Client: My target is an ACT domain-containing protein from Betaproteobacteria, possibly just one domain of it. Where does my minibinder sit on it?

Target sequence: MKSIKLITEDKPGAMADIVDLLAGQNINIQKIEGEVVDRFAVFELVVDRLDDAMHLFHQHGMRAVSDDLITIRIPDQPGALARVTRELKDAKLSLRGISTLQRQDGYCFVALSTDDDAVARELLKDVLL

Starting binder: SIIEELKEELAEIVSEFGEELYEEFKENIDSENIIDVLFSLWNEIAKETDDQDLLFYFLALIDEYDQAARQ

The predicted pose of the binder on its target:
């Protein structure tokens, strides 16, 4: 079953806001886990209405992705993304999807997928979220 | 200017993949959400071609444009 990965600011009430938002649309939370990475809260959610939840998060300016995507945190500075993509290219991986999730506090969170995500995760392990 | 040169290079790539994508590019090139639009266009183009050299090159242009527009 697919889960959602959602990255927000680490602030009081972040989980409660997510729960209230989903409850307001009658979306049932089947599982929720949260952890803090630096100044960010990372939530993994399993819900009964995945597409509705994704749409709802995007409507509220929250960037959420399916948890089967590779999620990385890199410095938000010139050349940082290019270095990651160059590593993927040099390893002969095919990049199939890429999105920026959030930029804050000097970091950029990126979701991506490749033709061999196991190799990609090992290659990018130092920046994996 | 570097930004205008990058816009032209991006437009050339997008135009190769059809009028619908090119019109979306032109409608949004001056908007504040252009970077999100460019990544969306990248993902659409990735469905249409296996040319990884082109896809990596297009992504490099998007990153360069993003950095130039913010710096």

Consultant: The binder's third and fourth helices lie against a target strand running from Ser94 to Thr100, the helix carrying Leu81, Thr85 and Lys89, and nearby loops. All structures and outcomes here are computed predictions, not measurements, and real binding may differ. Each variant mutates the parent, meaning the best binder so far.

Client: Would you estimate that F56Y improves, impairs or maintains binding?

Consultant: It is predicted to improve it, and becomes the parent. Like Phe56, the tyrosine rests against target Thr85, Leu88, Lys89 and Leu95. Its hydroxyl adds a hydrogen bond to the backbone of target Leu93, which probably explains the gain.

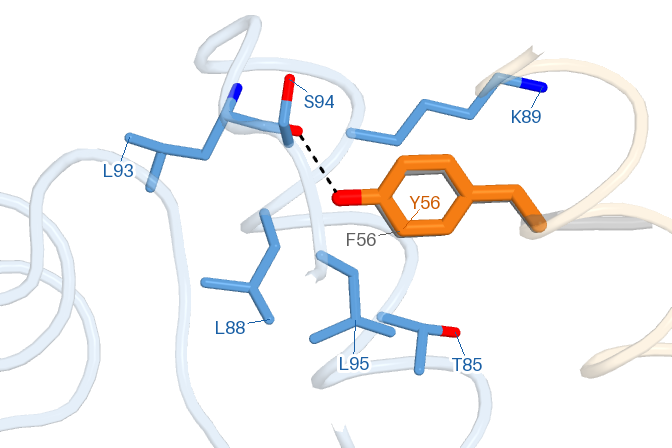
F56Y near target Thr85, Leu88, Lys89, Leu93 and Leu95, with the old side chain gray, the new one orange and target residues blue. In every panel, a dashed line is a polar contact in that particular model; the description keeps to bonds found in a majority of the models.

Client: With L55K/L59R, would the binder hold on more firmly?

Consultant: No, far less firmly by prediction, with no reliable placement on the target. Binder Leu59 normally covers target Thr85 and Ile98, while Leu55 grazes target Leu95. Positive charges probably suit this largely nonpolar patch poorly.

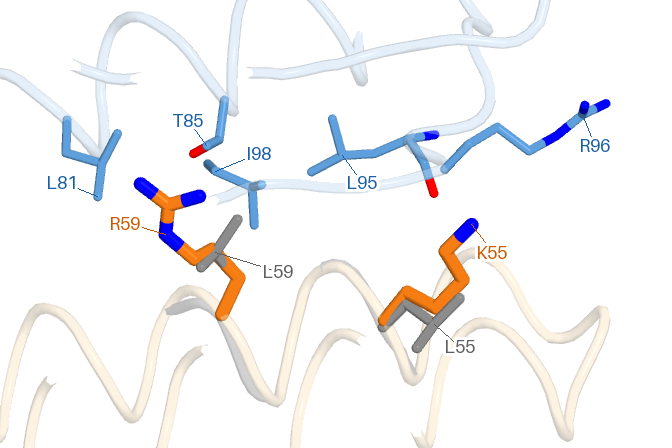
L55K/L59R laid onto the parent's pose, near target Thr85, Leu95 and Ile98.

Client: Is the effect of N43L on affinity positive, negative or null?

Consultant: Strongly negative in the model, which leaves the binding mode uncertain. Binder Asn43 hydrogen-bonds to the backbone of target Ile98. Leucine is similar in size but cannot make that bond, so the strand seems to need a polar partner here.

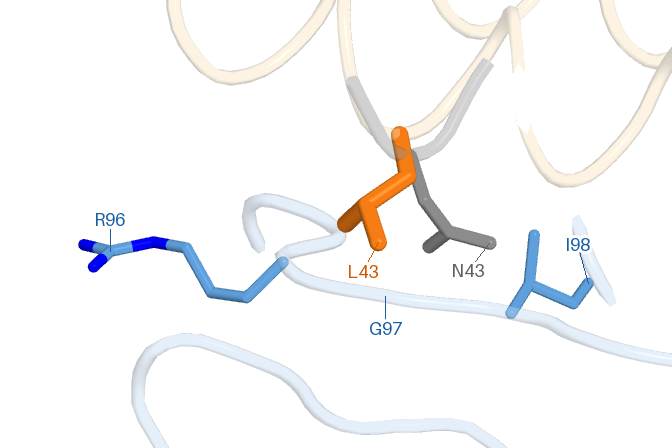
N43L beside target Arg96, Gly97 and Ile98.

Client: Briefly, F39S/L59S and binding?

Consultant: Predicted binding is much weaker, and no convincing complex emerges. In the parent, Phe39 and Leu59 both meet target Ile98, and reach target Thr100 and Thr85 respectively. Small polar serines would presumably leave that surface uncovered.

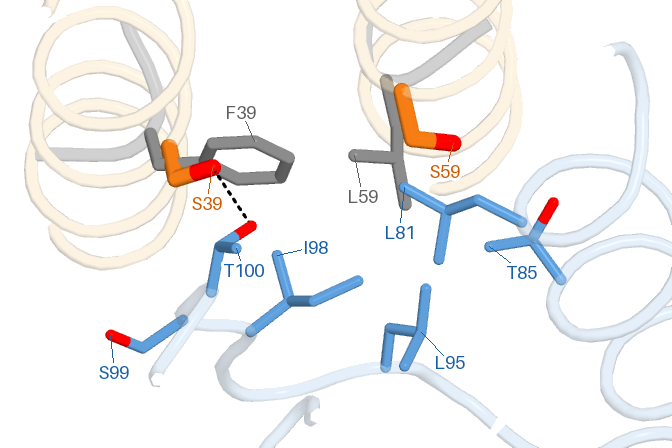
F39S/L59S near target Thr85, Ile98 and Thr100.

Client: What is your estimate for F39I/L59F/D63G?

Consultant: It is expected to impair binding severely, with no dependable pose. Binder positions 39 and 59 stay hydrophobic but change shape around target Ile98. Glycine removes the side chain that meets target Leu81 and may loosen the helix. Any of these could be responsible.

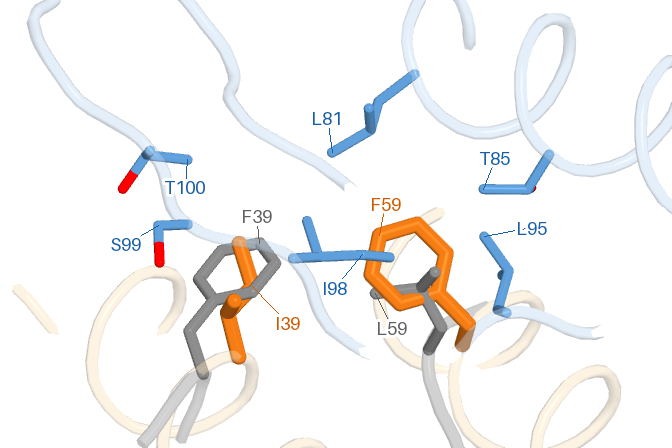
F39I and L59F near target Leu81, Thr85, Ile98 and Thr100.

Client: Would D36A/D66H/R70K give a firmer hold?

Consultant: No, the modelled hold is far weaker. Binder Ala36 loses the salt bridge that aspartate makes with target Arg63. His66 touches and hydrogen-bonds to target Arg103, but no longer forms a salt bridge, while Lys70 preserves the one to target Asp76. The lost charge pairs are the likeliest cause.

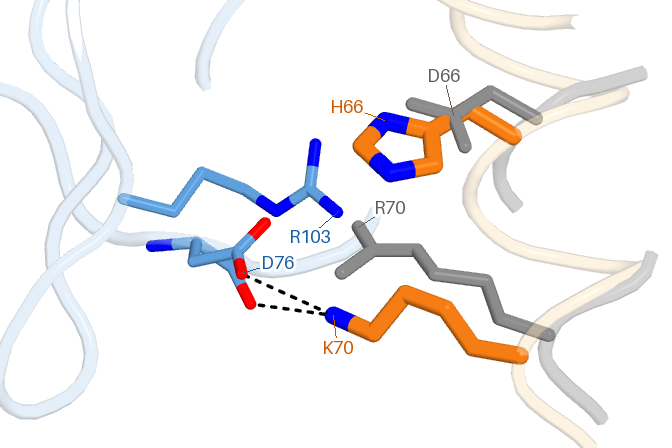
D66H and R70K with target Asp76 and Arg103.

Client: Is Q52Y/D53K positive, negative or null for affinity?

Consultant: The computed effect is strongly negative, and the docking is unresolved. Binder Gln52 lies against target Ser94 and hydrogen-bonds to the backbone of target Leu95, an arrangement tyrosine may not fit. Asp53 only skims target Lys89 in the parent, but a lysine there could repel it.

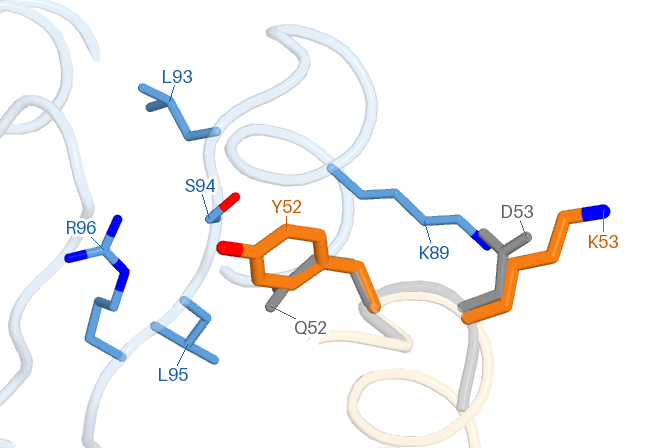
Q52Y/D53K laid onto the parent's pose, near target Lys89, Ser94 and Leu95.

Client: In short, what does D53Y/L55F/D63A do to binding?

Consultant: It greatly impairs predicted binding. Binder positions 53 and 55, which hardly reach target Lys89 and Leu95, receive bulky rings, while position 63 shrinks beside target Leu81. Crowding is possible, but without a trustworthy pose the cause stays open.

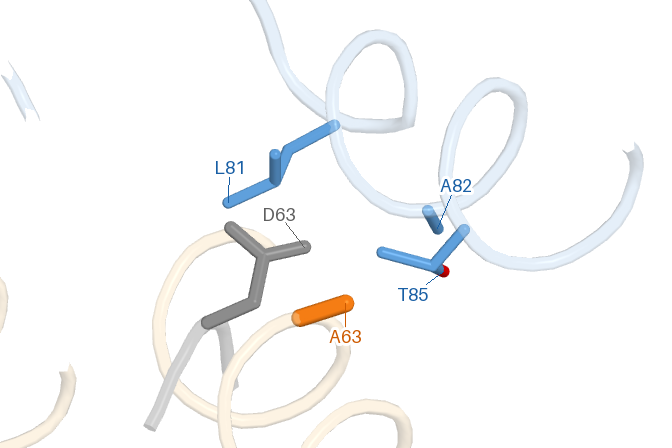
D63A near target Leu81, Ala82 and Thr85.

Client: Does D63S alone improve, impair or maintain binding?

Consultant: It is predicted to impair it. Binder Asp63 sits against target Leu81, whereas the shorter serine only brushes that residue and target Ala82. The looser fit may account for the loss.

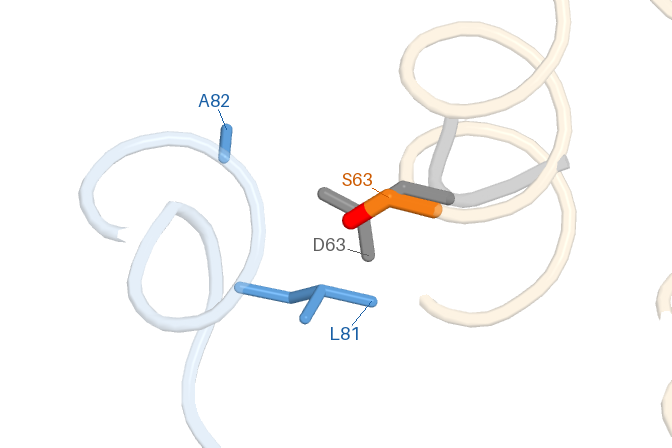
D63S beside target Leu81 and Ala82.

Client: If the binder carried L59M/R70Y, would it grip more firmly?

Consultant: No, less firmly in the model. Binder Met59 retains leucine's contact with target Ile98 but not with Thr85. Tyr70 gives up arginine's salt bridge to target Asp76 and finds no lasting partner. Either loss could matter.

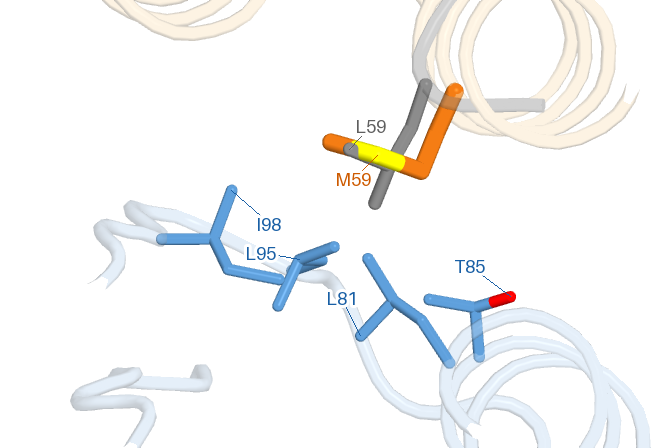
L59M near target Thr85 and Ile98.

Client: Which way does W42Y/Q52M/D66Q move affinity, if at all?

Consultant: Downward, by prediction. Binder Trp42 spans target Leu95 through Ile98; tyrosine hydrogen-bonds to the Leu95 backbone but leaves Arg96 and Gly97. Binder Met52 loses glutamine's backbone bond and shifts to target Lys92 and Leu93, and Gln66 forfeits the salt bridge to target Arg103. Neighbouring contacts also rearrange, so no single mutation can be blamed.

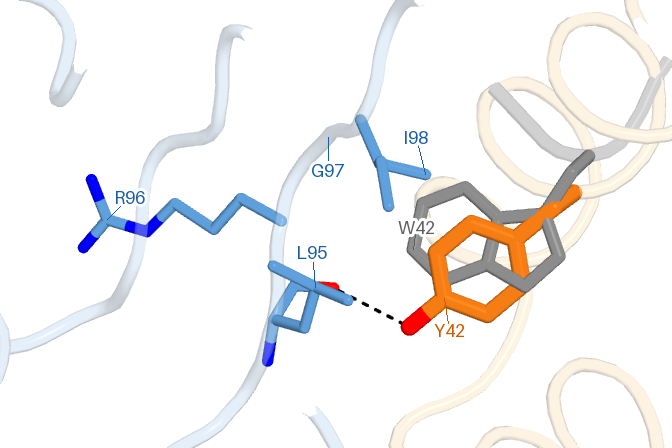
W42Y along target Leu95, Arg96, Gly97 and Ile98.

Client: Briefly, A46L and binding?

Consultant: It impairs modelled binding. Binder Ala46 scarcely reaches target Arg96, and leucine settles against it. However, binder Trp42 loses that same arginine, and Leu59 loses target Thr85. New hydrogen bonds appear elsewhere, but apparently do not repay the disturbed packing.

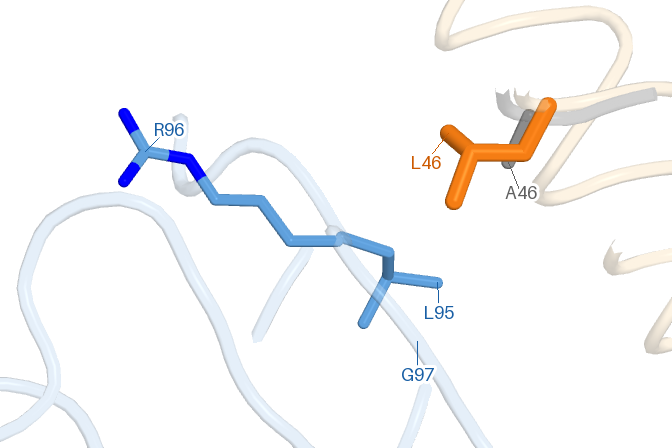
A46L beside target Leu95, Arg96 and Gly97.

Client: How do you expect A46W/Q52Y to affect binding?

Consultant: I expect it to impair binding badly, and no clear binding mode is found. Tryptophan may crowd the space by target Arg96, while tyrosine replaces the glutamine bonded to the backbone of target Leu95.

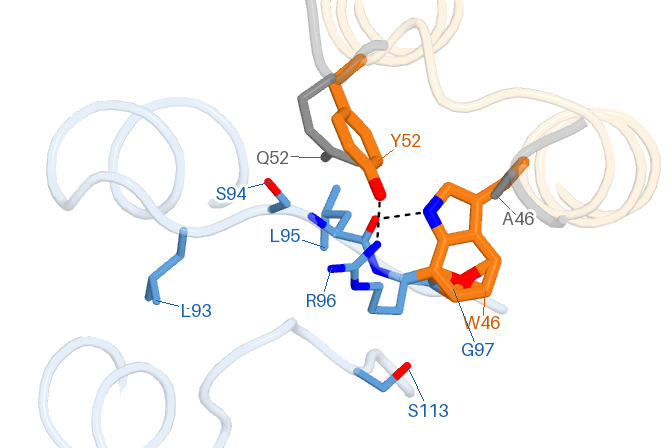
A46W/Q52Y near target Ser94, Leu95, Arg96 and Gly97.

Client: Would I35L/D63S hold the target more firmly?

Consultant: Yes, more firmly by prediction, and both mutations join F56Y in the parent. Binder Ile35 only grazes target Arg103, whereas leucine nestles against it and Thr100. Ser63 keeps the contact with target Leu81. Binder Asp36 also gains a hydrogen bond to target Thr100, and Phe39 reaches target Ser99, though Asp66 now sits near the like charge of target Asp76. Since D63S alone fares worse, Leu35 probably drives the gain.

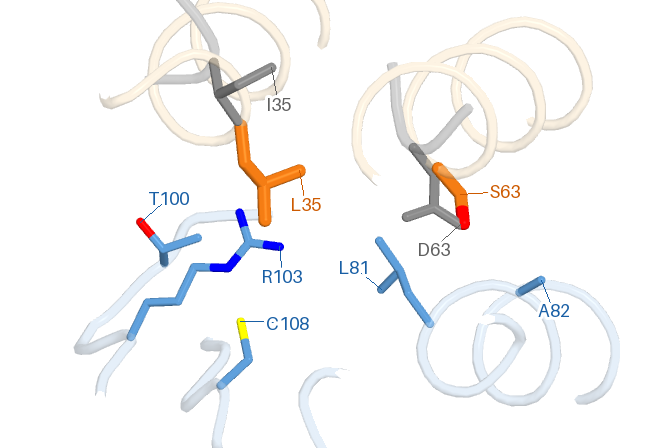
I35L/D63S with target Leu81, Ala82, Thr100 and Arg103.

Client: Is the effect of L35G/D36P positive, negative or null?

Consultant: Strongly negative for predicted affinity. The binder loses Leu35's packing against target Thr100 and Arg103, along with Asp36's bonds to target Arg63 and Thr100. Its Phe39 also slips off target Ile98 and Ser99. Glycine and proline may additionally unsettle the third helix.

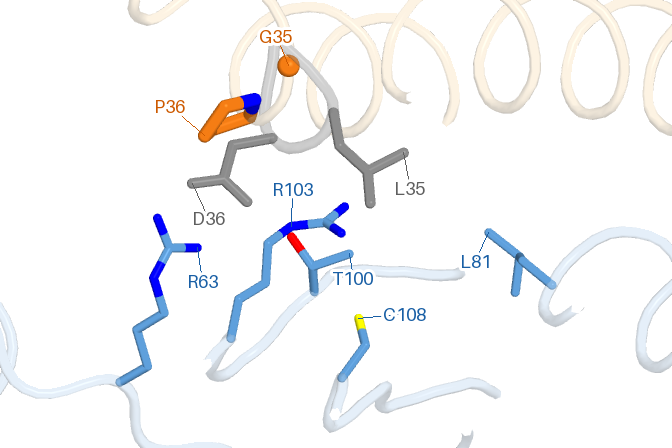
L35G/D36P near target Arg63, Thr100 and Arg103.

Client: L35S/Q52M and binding?

Consultant: Much weaker, as computed. Binder Ser35 keeps only a faint touch on target Arg103, and Asp36 loses its hydrogen bond to target Thr100. Met52 lies against target Ser94 and Leu95 but cannot supply glutamine's hydrogen bond. Both ends of the strand seem less well held.

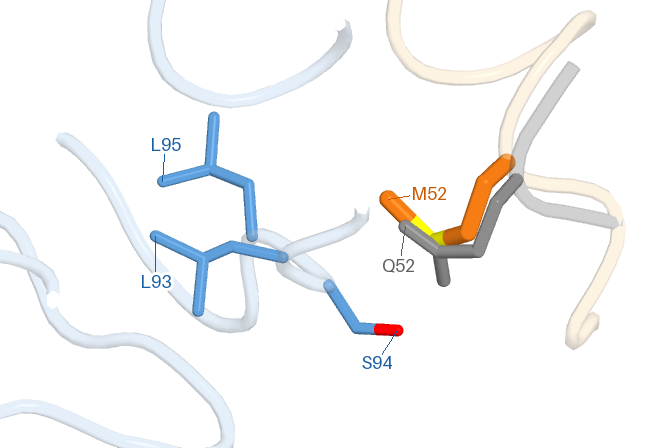
Q52M beside target Leu93, Ser94 and Leu95.

Client: Would you estimate that D36N/Q52Y/R70E improves, impairs or maintains binding?

Consultant: It is predicted to impair it greatly, leaving no credible pose. Binder Asn36 lacks the charge that pairs with target Arg63, and Glu70 would face target Asp76 with a like charge. Tyr52 again replaces the glutamine beside target Ser94, though its own share cannot be separated.

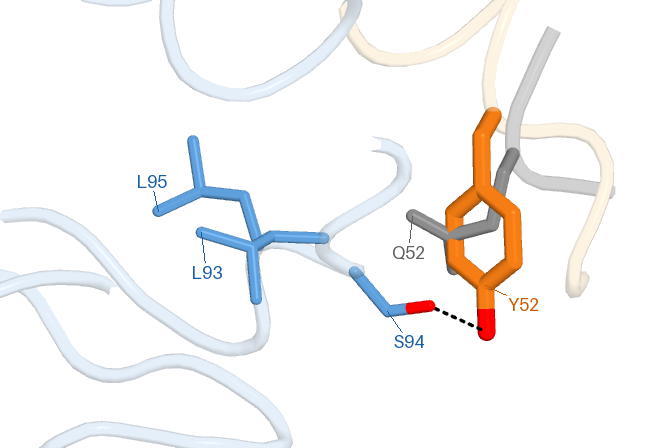
Q52Y beside target Leu93, Ser94 and Leu95.

Client: With Q67H, would the hold be firmer?

Consultant: No, about as firm as before in the model, so the parent stays. Glutamine and histidine both lean on target Pro78, and the ring appears to add nothing.

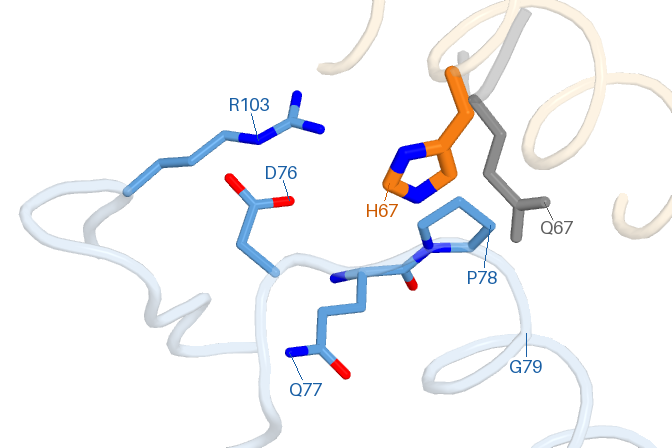
Q67H near target Gln77, Pro78 and Gly79.

Client: Is F17Y/E24I/Q67D positive, negative or null for affinity?

Consultant: Positive, by prediction, and all three mutations are kept. Binder Asp67 still meets target Pro78 and adds a hydrogen bond to the backbone of target Gly79, while Ser63 gains contact with target Ala82. A carboxylate suits a loop's exposed backbone amide, so this is a plausible cause. Binder positions 17 and 24 have no stable target contact before or after, but could contribute through the fold.

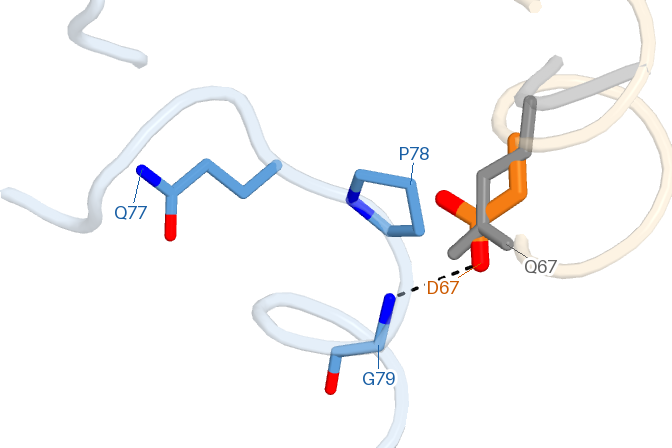
Q67D beside target Gln77, Pro78 and Gly79.

Client: Which design comes out best overall?

Consultant: That one, carrying F17Y/E24I/I35L/F56Y/D63S/Q67D. Its predicted binding is far better than the starting binder's, and its interface is modelled with confidence.

Final binder: SIIEELKEELAEIVSEYGEELYEIFKENIDSENILDVLFSLWNEIAKETDDQDLLYYFLALISEYDDAARQ

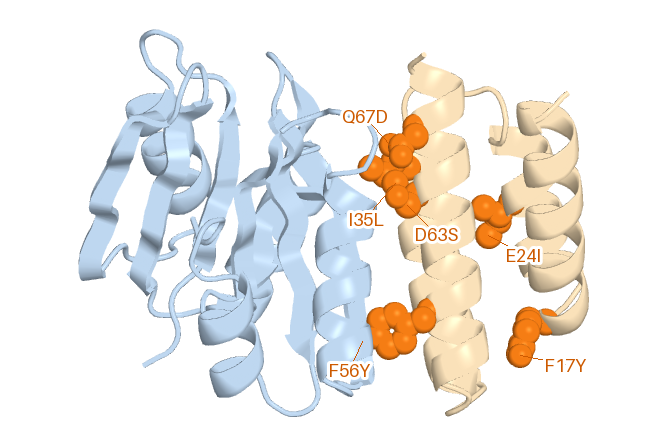
The whole final complex, with the target pale blue, the binder pale orange and side chains that differ from the start as orange spheres.

Client: So what does this target want from a binder?

Consultant: The predictions favor a closely fitted hydrophobic centre: binder Phe39 and Leu59 around target Ile98, Trp42 along the target strand, and Leu35 against target Thr100.

Around it, they favor side chains that hydrogen-bond to the target's backbone: binder Asn43 to target Ile98, Tyr56 to target Leu93, and Asp67 to target Gly79. Binder Ser63 finally bonds to target Ala82, but is unfavorable when introduced alone. Binder Gln52 seems worth keeping beside target Ser94, although its backbone bond is absent from the final model. At the rim, they favor complementary charges, with binder Asp36, Asp66 and Arg70 facing target Arg63, Arg103 and Asp76 respectively.

They disfavor charged or small polar residues in the centre, a nonpolar residue at binder position 43, extra bulk at 46, broken salt bridges, and glycine or proline in the contact helices. Many of those mutations come in combinations, so the evidence for single positions is clearest at binder 43, 46 and 56.